Sequence changes in a minibinder against a Roadblock/LAMTOR2 protein

The target was a Roadblock/LAMTOR2 domain-containing protein from a Thorarchaeota archaeon.

Target sequence: MSVGIAREIMDVLESVSRPLRDNGSFLLTDERGLIIAERLVADVPTNAFAAMASLMAHTAKRVLSSLGGSGNTTVTVVSDDFEIHSRGFLVRNKMFQLSVVVHRPRGRFAYLRHRSLRRGNVERLLGKAADEIQWKLQAHIGEDSALENIAHTQH

Starting binder: SRRRRDERLRVRMEVRDDDGQLLFRASFDIHIDPDGNVRVERMSHPHAHPRLGRRNERVVDLVVQ

Structure prediction before any mutation:
């Protein structure tokens, strides 16, 4: 993966992390589950996060395929202590998945005190980041394909 | 001191389409070993979109292969 696209992806993750007040850890994976980019807060076990994201992506793929559908899906995993939200998207028929993990705020009125962690806000920021990353990846892959075609046609 | 060990957790998973329609929901008992491998040990309380029906009630076997 080129250094330029990796930096652009990291810039997107940084831009959505501020409205979450750095309470969210992000992970971007490709179709094979390979980690493309990550922005983690200190207490997230990376291997467990990546494994959960892979399970979420695999489940979404099987569910959508069983319905004969295509397009983007959103997967949510809720535990006692955390939530993971994941959004899949396509670039040139390759599936990517952007995931975010947040700790669940505690207490009956916790979401009034921690508005940045409301599910709607987390999902909005995740969707925004996924859309921006999708756009950047589409532009990057298109440029590489065009250059490869030019090289092959010169001789 | 070592912090990597087997972990078991119970999670609820929901899959939705772009319109927010619930396609699938279930609870999972998850085992994560020290190497980070994830196995679904149990799926319970599955709820699926009507088109998924009984044909897809064994999603666990398909998901964790």
């Amino acid at each position: 993966m080129s250094v330029g696209i990796a930096r652009e992806i990291m810039d997107v993750l940084e831009s959505v992390s501020r409205p979450l007040r750095d309470n969210g850890s992000f992970l971007l994976t490709d179709e094979r589950g390979l980690i493309i980019a990550e922005r983690l807060v200190a207490d997230v076990p990376t291997n467990a996060f990546a494994a959960m994201a892979s399970l979420m992506a695999h489940t979404a793929k099987r569910v959508l395929s069983s319905l004969g559908g295509s397009g983007n899906t959103t997967v949510t995993v809720v535990s006692d202590d955390f939530e993971i939200h994941s959004r899949g998207f396509l670039v040139r028929n390759k599936m990517f998945q952007l995931s975010v993990v947040v700790h669940r705020p505690r207490g009956r009125f916790a979401y009034l005190r921690h508005r940045s962690l409301r599910r709607g806000n987390v999902e909005r920021l995740l969707g925004k980041a996924a859309d921006e990353i999708q756009w950047k990846l589409q532009a990057h892959i298109g440029e590489d394909s065009a250059l490869e075609n030019i090289a092959h046609t010169q001789h | 001191s070592r912090r990597r060990r087997d972990e078991r957790l119970r999670v609820r998973m929901e899959v939705r389409d772009d319109d927010g329609q619930l396609l699938f929901r279930a609870s999972f008992d998850i085992h994560i070993d020290p190497d980070g491998n994830v196995r679904v040990e149990r799926m319970s309380h599955p709820h699926a979109h009507p088109r998924l029906g009984r044909r897809n009630e064994r999603v666990v076997d398909l998901v964790v292969q």

All structures, and the effects of all sequence changes, were inferred by computation rather than measured.

The first trial mutated binder valine 11 to leucine and glutamate 14 to valine, both in the first strand. Val11 touched target Val77, and Glu14 formed a backbone hydrogen bond with target Thr76. Binding was expected to decrease relative to the starting design, which remained the baseline. Leu11 also reached target Met52 and Ser79, and the backbone bond survived, so the added reach brought no net benefit.

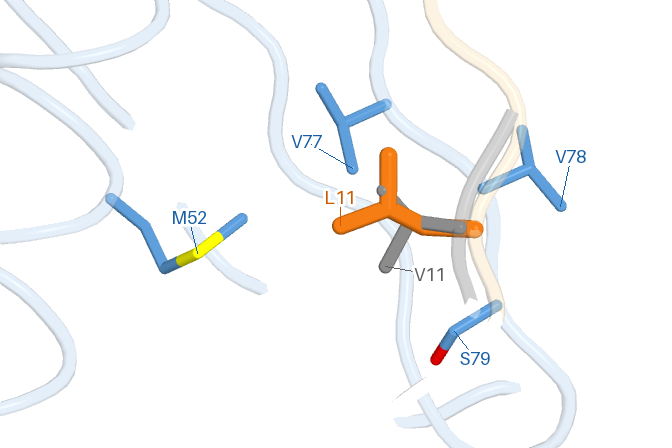
Valine 11 to leucine near target Met52, Val77 and Ser79, with the old side chain gray, the new one orange and target residues blue. In every panel, a dashed line is a polar contact in that particular model; only those that persist from model to model count as bonds in the text.

The second trial changed isoleucine 30 to glutamate in the binder's second strand and leucine 62 to arginine in its helix. The old residues lay against target Met52 and Arg62, respectively. According to the prediction, the binder became worse at holding the target. Although the new arginine hydrogen-bonded to target Arg62 and Ser66, putting a carboxylate against a greasy methionine, or one arginine against another, may have cost more.

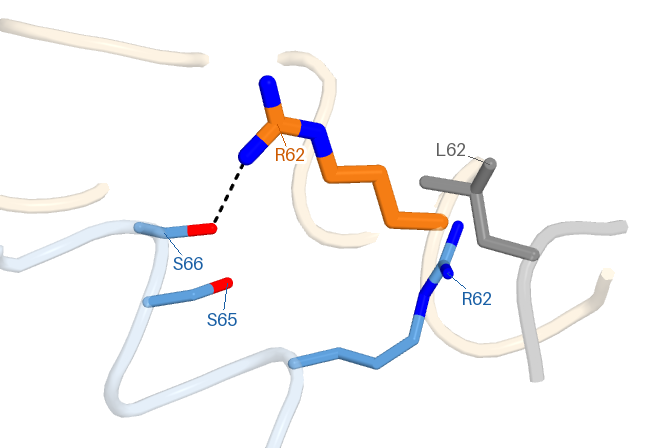
Leucine 62 to arginine, with target Arg62, Ser65 and Ser66.

The third trial changed binder phenylalanine 28, which had no lasting target contact, to methionine, and leucine 62, beside target Arg62, to phenylalanine. The variant roughly kept its predicted affinity and was not adopted. Met28 stayed clear of the target, and the new ring took over the leucine's contact.

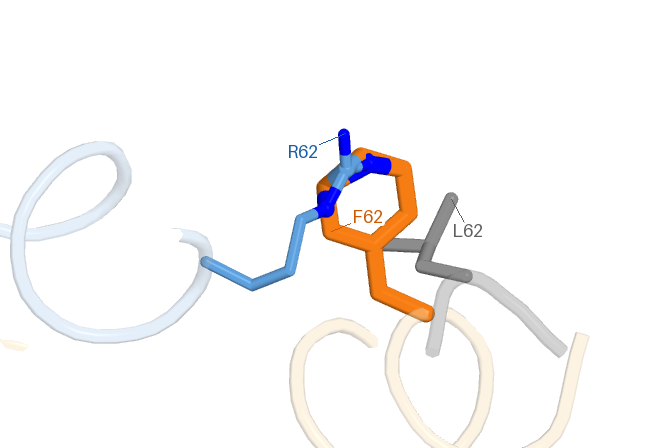
Leucine 62 to phenylalanine, with target Arg62.

The fourth trial changed binder arginine 12 to alanine and arginine 51 to serine. Arg12 formed a backbone hydrogen bond with target Val78 and sat near the like-charged target Arg119, while Arg51, in a loop, grazed target Leu67. With these mutations, modelled binding held about steady, and the baseline stood. Ala12 kept the bond, which needs no particular side chain, and removing the charge gave no evident gain.

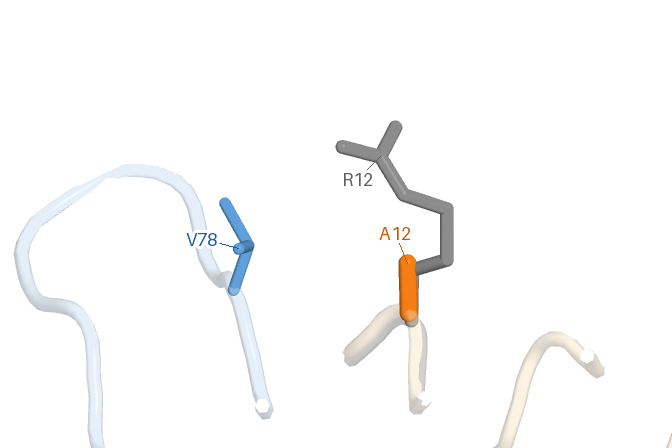
Arginine 12 to alanine, with target Val78.

The fifth trial changed binder leucine 23 to alanine and aspartate 35 to arginine. Leu23, in the second strand, rested on Val63 and Leu67 of a target helix, and Asp35 brushed target Asn47. Introducing the pair greatly decreased predicted affinity. Ala23 hardly reached its partners, and Arg35 made no stable contact. Lost hydrophobic burial at position 23 was the likelier cause.

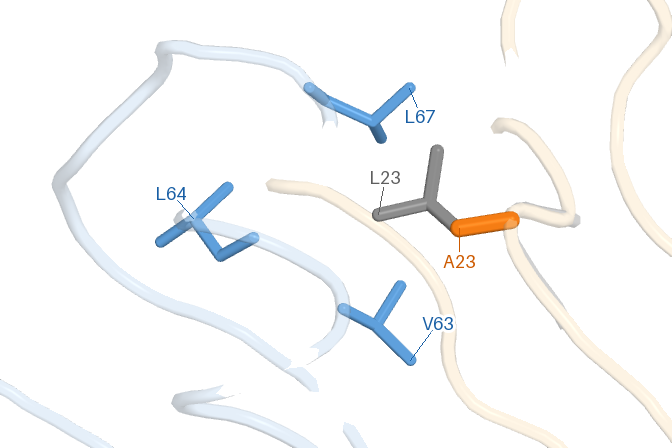
Leucine 23 to alanine, with target Val63, Leu64 and Leu67.

The sixth trial changed binder leucine 9 to isoleucine, arginine 10 to lysine, valine 15 to isoleucine and leucine 23 to lysine. On the target, Leu9 touched Phe82, Arg10 skimmed Val78 and Ser79, Val15 met Ala60, Thr73 and Val75, and Leu23 covered Val63 and Leu67. Binding was expected to fall far below the baseline. The binder could not be placed reliably, so no contacts could be read, but a charged lysine facing the hydrophobic patch was a plausible culprit.

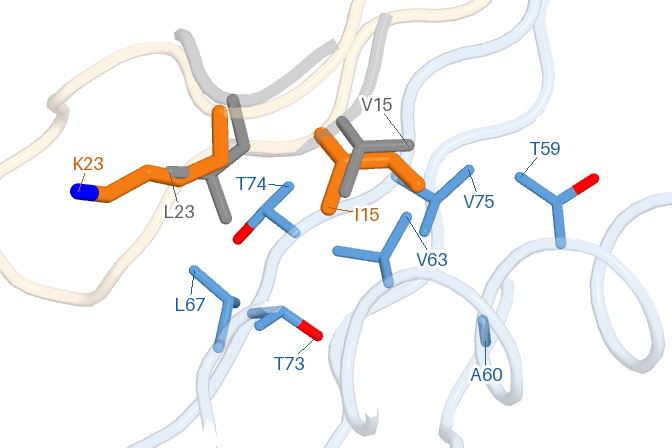
Valine 15 to isoleucine and leucine 23 to lysine, with target Ala60, Val63, Leu67, Thr73 and Val75.

The seventh trial changed binder arginine 12, paired with target Val78, to valine, and leucine 62, against target Arg62, to isoleucine. The prediction made the binder about as good as before at holding the target, and the baseline stayed. Both contacts persisted, suggesting some tolerance at these positions.

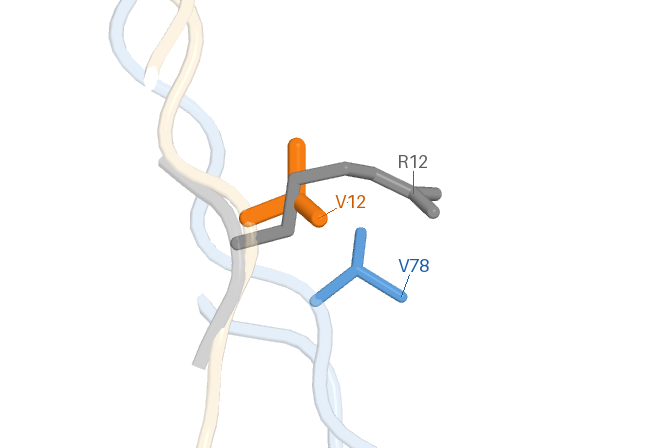
Arginine 12 to valine, with target Val78.

The eighth trial changed binder arginine 3 to leucine, valine 15 to isoleucine, isoleucine 30 to leucine and asparagine 56 to isoleucine. Arg3, in the opening loop, had no regular partner. Val15 touched target Ala60, Thr73 and Val75, Ile30 touched target Met52, and Asn56 hydrogen-bonded to target Ser66. This variant gained predicted affinity and became the baseline. Leu3 settled against target Ala48, Phe49 and Phe82, Ile15 added target Thr59 and Val63, and Leu30 added target Leu55, while Ile56 gave up the hydrogen bond. Broader hydrophobic contact probably helped, though no single mutation could be credited.

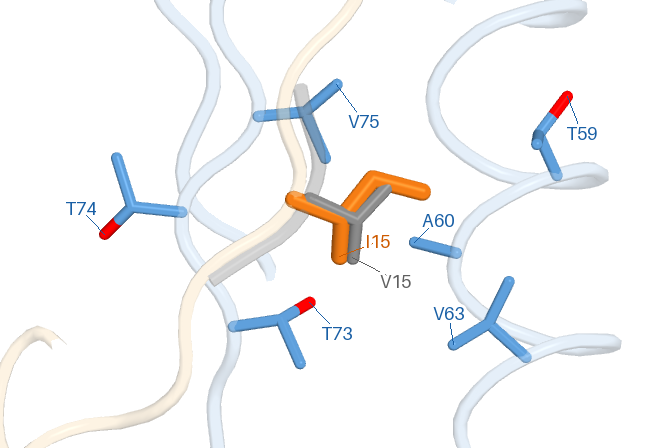
Valine 15 to isoleucine, with target Thr59, Ala60, Val63, Thr73 and Val75.

The ninth trial changed binder arginine 12 to lysine, methionine 13 to phenylalanine, glutamate 14 to serine and arginine 51 to alanine. Met13 lay among target Leu55, Met56, Thr59, Val75 and Val77. Its neighbours bonded to the backbone of target Val78 and Thr76, and Arg51 grazed target Leu67. With these mutations, modelled binding weakened sharply. The backbone bonds held, but Phe13 missed target Leu55, and binder Leu3 left both target phenylalanines. A rigid ring may have fitted poorly where flexible methionine could adapt.

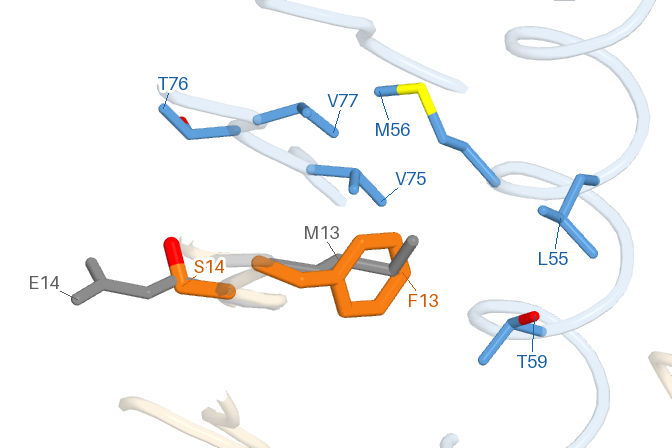
Methionine 13 to phenylalanine and glutamate 14 to serine, with target Leu55, Met56, Thr59, Val75, Thr76 and Val77.

The tenth trial changed binder valine 11, on target Val77, to leucine, and leucine 62, on target Arg62, to phenylalanine. Introducing them decreased predicted affinity. Leu11 added target Met52 and Phe62 added target His58, but binder Leu3 again lost target Phe49 and Phe82. Both variants carrying Leu11 had now fallen short, hinting that this site preferred the smaller valine.

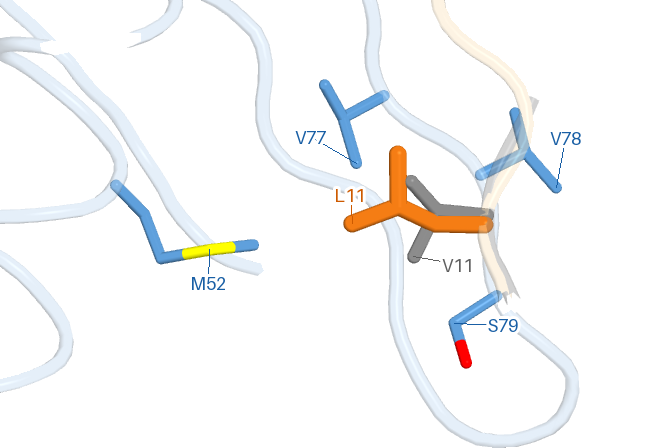
Valine 11 to leucine, with target Met52, Val77, Val78 and Ser79.

The eleventh trial changed binder arginine 12, bonded to target Val78, to alanine, and phenylalanine 28, still without a stable partner, to methionine. Binding was expected to increase, and both mutations entered the baseline. Their own contacts were unchanged, while binder Val11 gained target Ser79 and binder Ile15 and Leu30 each lost some reach. The contacts did not explain the gain, and both mutations had earlier appeared in neutral pairs.

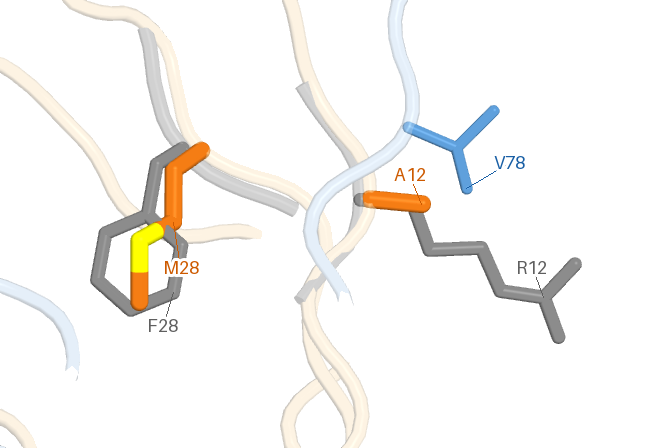
Arginine 12 to alanine and phenylalanine 28 to methionine, with target Val78.

The twelfth trial changed binder arginine 16 to glutamate and leucine 52 to alanine. Arg16 formed a backbone hydrogen bond with target Thr74, and Leu52, in a loop, leaned on target Ser66 and Leu67. According to the prediction, the binder became far worse at holding the target. It sat differently, with Glu16 bonded to target Asn72 and Ala52 only skimming target Ser66. Either the charge reversal or the lost bulk could have unsettled it.

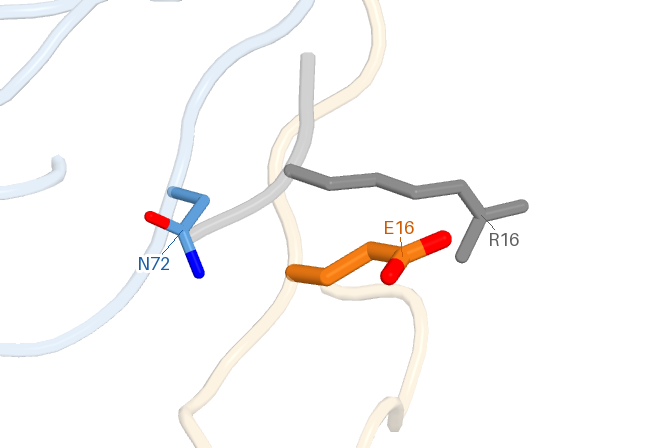
Arginine 16 to glutamate beside target Asn72, with the old binder laid onto the new pose.

The thirteenth trial changed binder alanine 12, paired with target Val78, to glutamate, and leucine 62, against target Arg62, to phenylalanine. The variant gained predicted affinity and became the baseline. Glu12 kept the backbone bond, and Phe62 spanned target His58 and Arg62. Glutamate might have suited the positive charge of target Arg119, though no salt bridge appeared. Phe62 had been in neutral and losing variants too, so its share was uncertain.

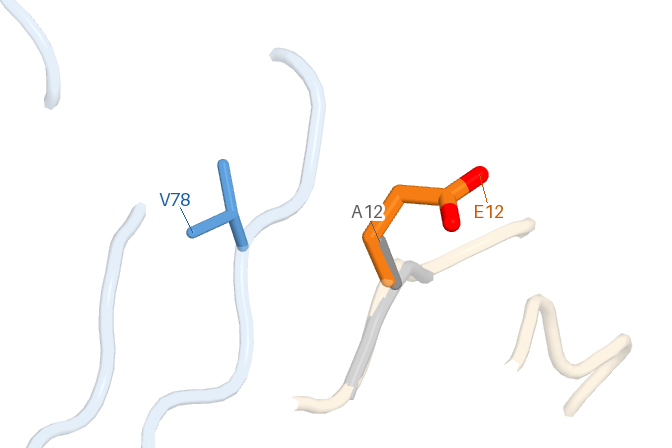
Alanine 12 to glutamate, with target Val78.

The fourteenth trial changed binder valine 40 to isoleucine, leucine 52 to histidine, arginine 58 to histidine and phenylalanine 62 to tyrosine. On the target, Val40 touched Leu55, Leu52 touched Ser66 and Leu67, Arg58 brushed Arg62, and Phe62 met His58 and Arg62. With these mutations, modelled binding weakened greatly. His52 hydrogen-bonded to the backbone of target Leu67 but left Ser66, Tyr62 lost target His58, and binder Leu3 lost its aromatic partners. The new polar bond apparently could not offset the lost packing.

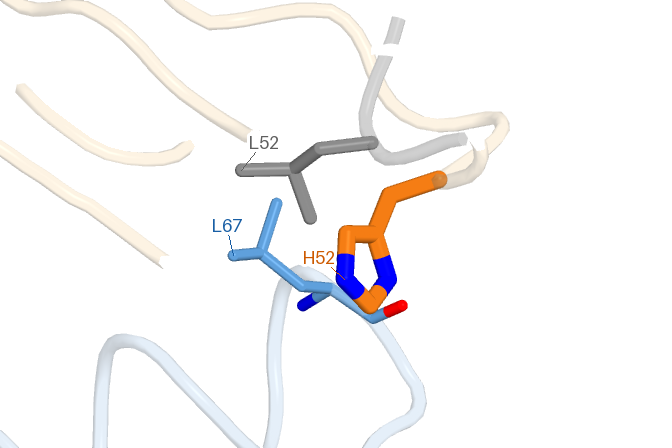
Leucine 52 to histidine beside target Leu67, with the old binder laid onto the new pose.

The fifteenth trial changed binder serine 1 to glutamine, glutamate 14 to arginine, isoleucine 15 to valine and valine 59 to tyrosine. On the target, Ser1 lightly touched Ala42, Val44, Val101 and His103, Glu14 paired with Thr76, Ile15 met Thr59, Ala60, Thr73 and Val75, and Val59 met Val63. Introducing these mutations greatly decreased predicted affinity. Although Tyr59 spread along the target helix, Gln1 lost contact, Val15 lost target Thr59 and Thr73, and Arg14 came close to target Arg119. Repulsion and thinner strand packing may both have contributed.

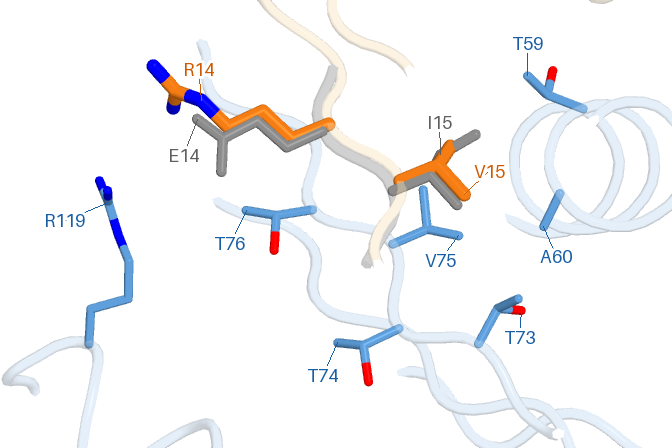
Isoleucine 15 to valine and glutamate 14 to arginine, with target Thr59, Ala60, Thr73, Val75, Thr76 and Arg119.

The sixteenth trial changed binder valine 38, in the third strand, to alanine, and leucine 52 to tyrosine. Val38 touched target Ala51 and Met52, and Leu52 touched target Ser66 and Leu67. Binding was expected to decrease. Ala38 traded target Met52 for Leu55, and Tyr52 traded target Ser66 for Gly69. Every replacement of Leu52 had accompanied a loss, suggesting that leucine's shape suited this site.

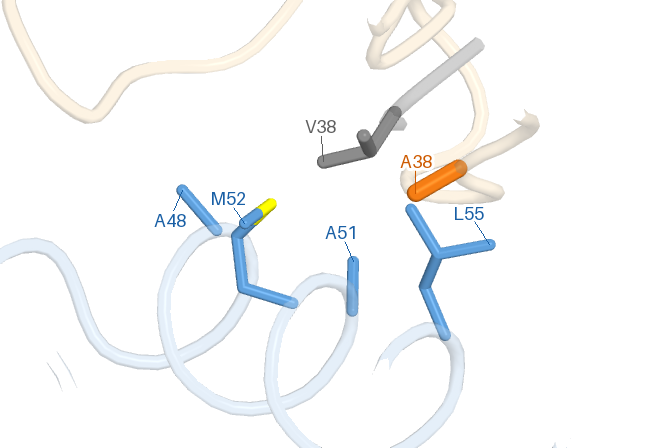
Valine 38 to alanine, with target Ala48, Ala51, Met52 and Leu55.

The seventeenth trial changed binder leucine 3, against target Phe49 and Phe82, to valine, and arginine 16, paired with target Thr74, to alanine. The prediction made the binder worse at holding the target. Ala16 kept the backbone bond, but Val3 had no lasting contact, probably being too short to reach the rings.

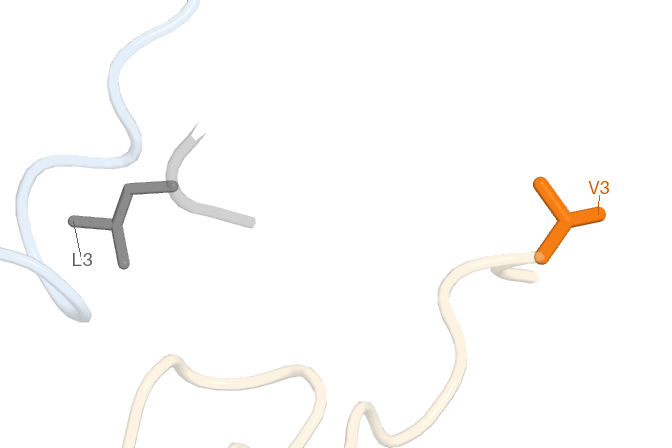
Leucine 3 to valine, with the old binder laid onto the new pose and no target residue close enough to draw.

The best design overall came from the thirteenth trial and was predicted to bind far better than the start. It carried Leu3, Glu12, Ile15, Met28, Leu30, Ile56 and Phe62.

Final binder: SRLRRDERLRVEMEIRDDDGQLLFRASMDLHIDPDGNVRVERMSHPHAHPRLGRRIERVVDFVVQ

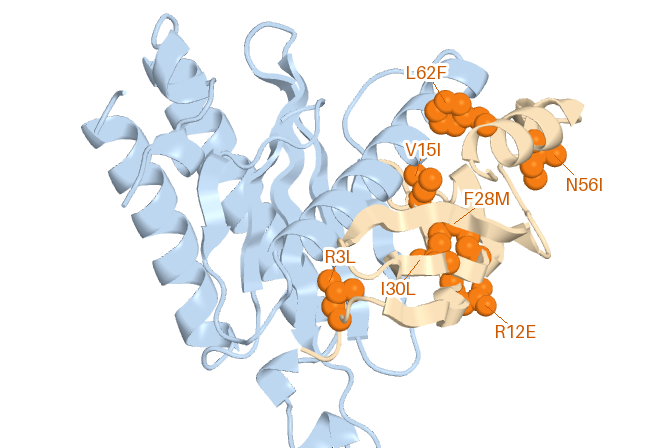
The final complex, with the target pale blue, the binder pale orange and the side chains that differ from the start as orange spheres.

The predictions favored a binder strand whose positions 12, 14 and 16 paired through the backbone with target Val78, Thr76 and Thr74, followed by a salt bridge from binder Asp18 to target Arg87. Along that strand, they favored compact valine at 11, flexible methionine at 13, isoleucine at 15 and glutamates at 12 and 14. Leucine at binder position 3 suited target Phe49 and Phe82, and leucines at 23 and 52 covered target Leu67. Aliphatic side chains at binder positions 30, 38 and 40 suited target Ala51, Met52 and Leu55, and phenylalanine at 62 fitted against target His58 and Arg62.

Although mutations were never tested singly, the predictions argued against charges at binder positions 23 and 30, shorter side chains at 3, 23 and 38, bulkier ones at 11 and 13, replacing Leu52, and placing arginine at 14 or 62 near the target's own arginines.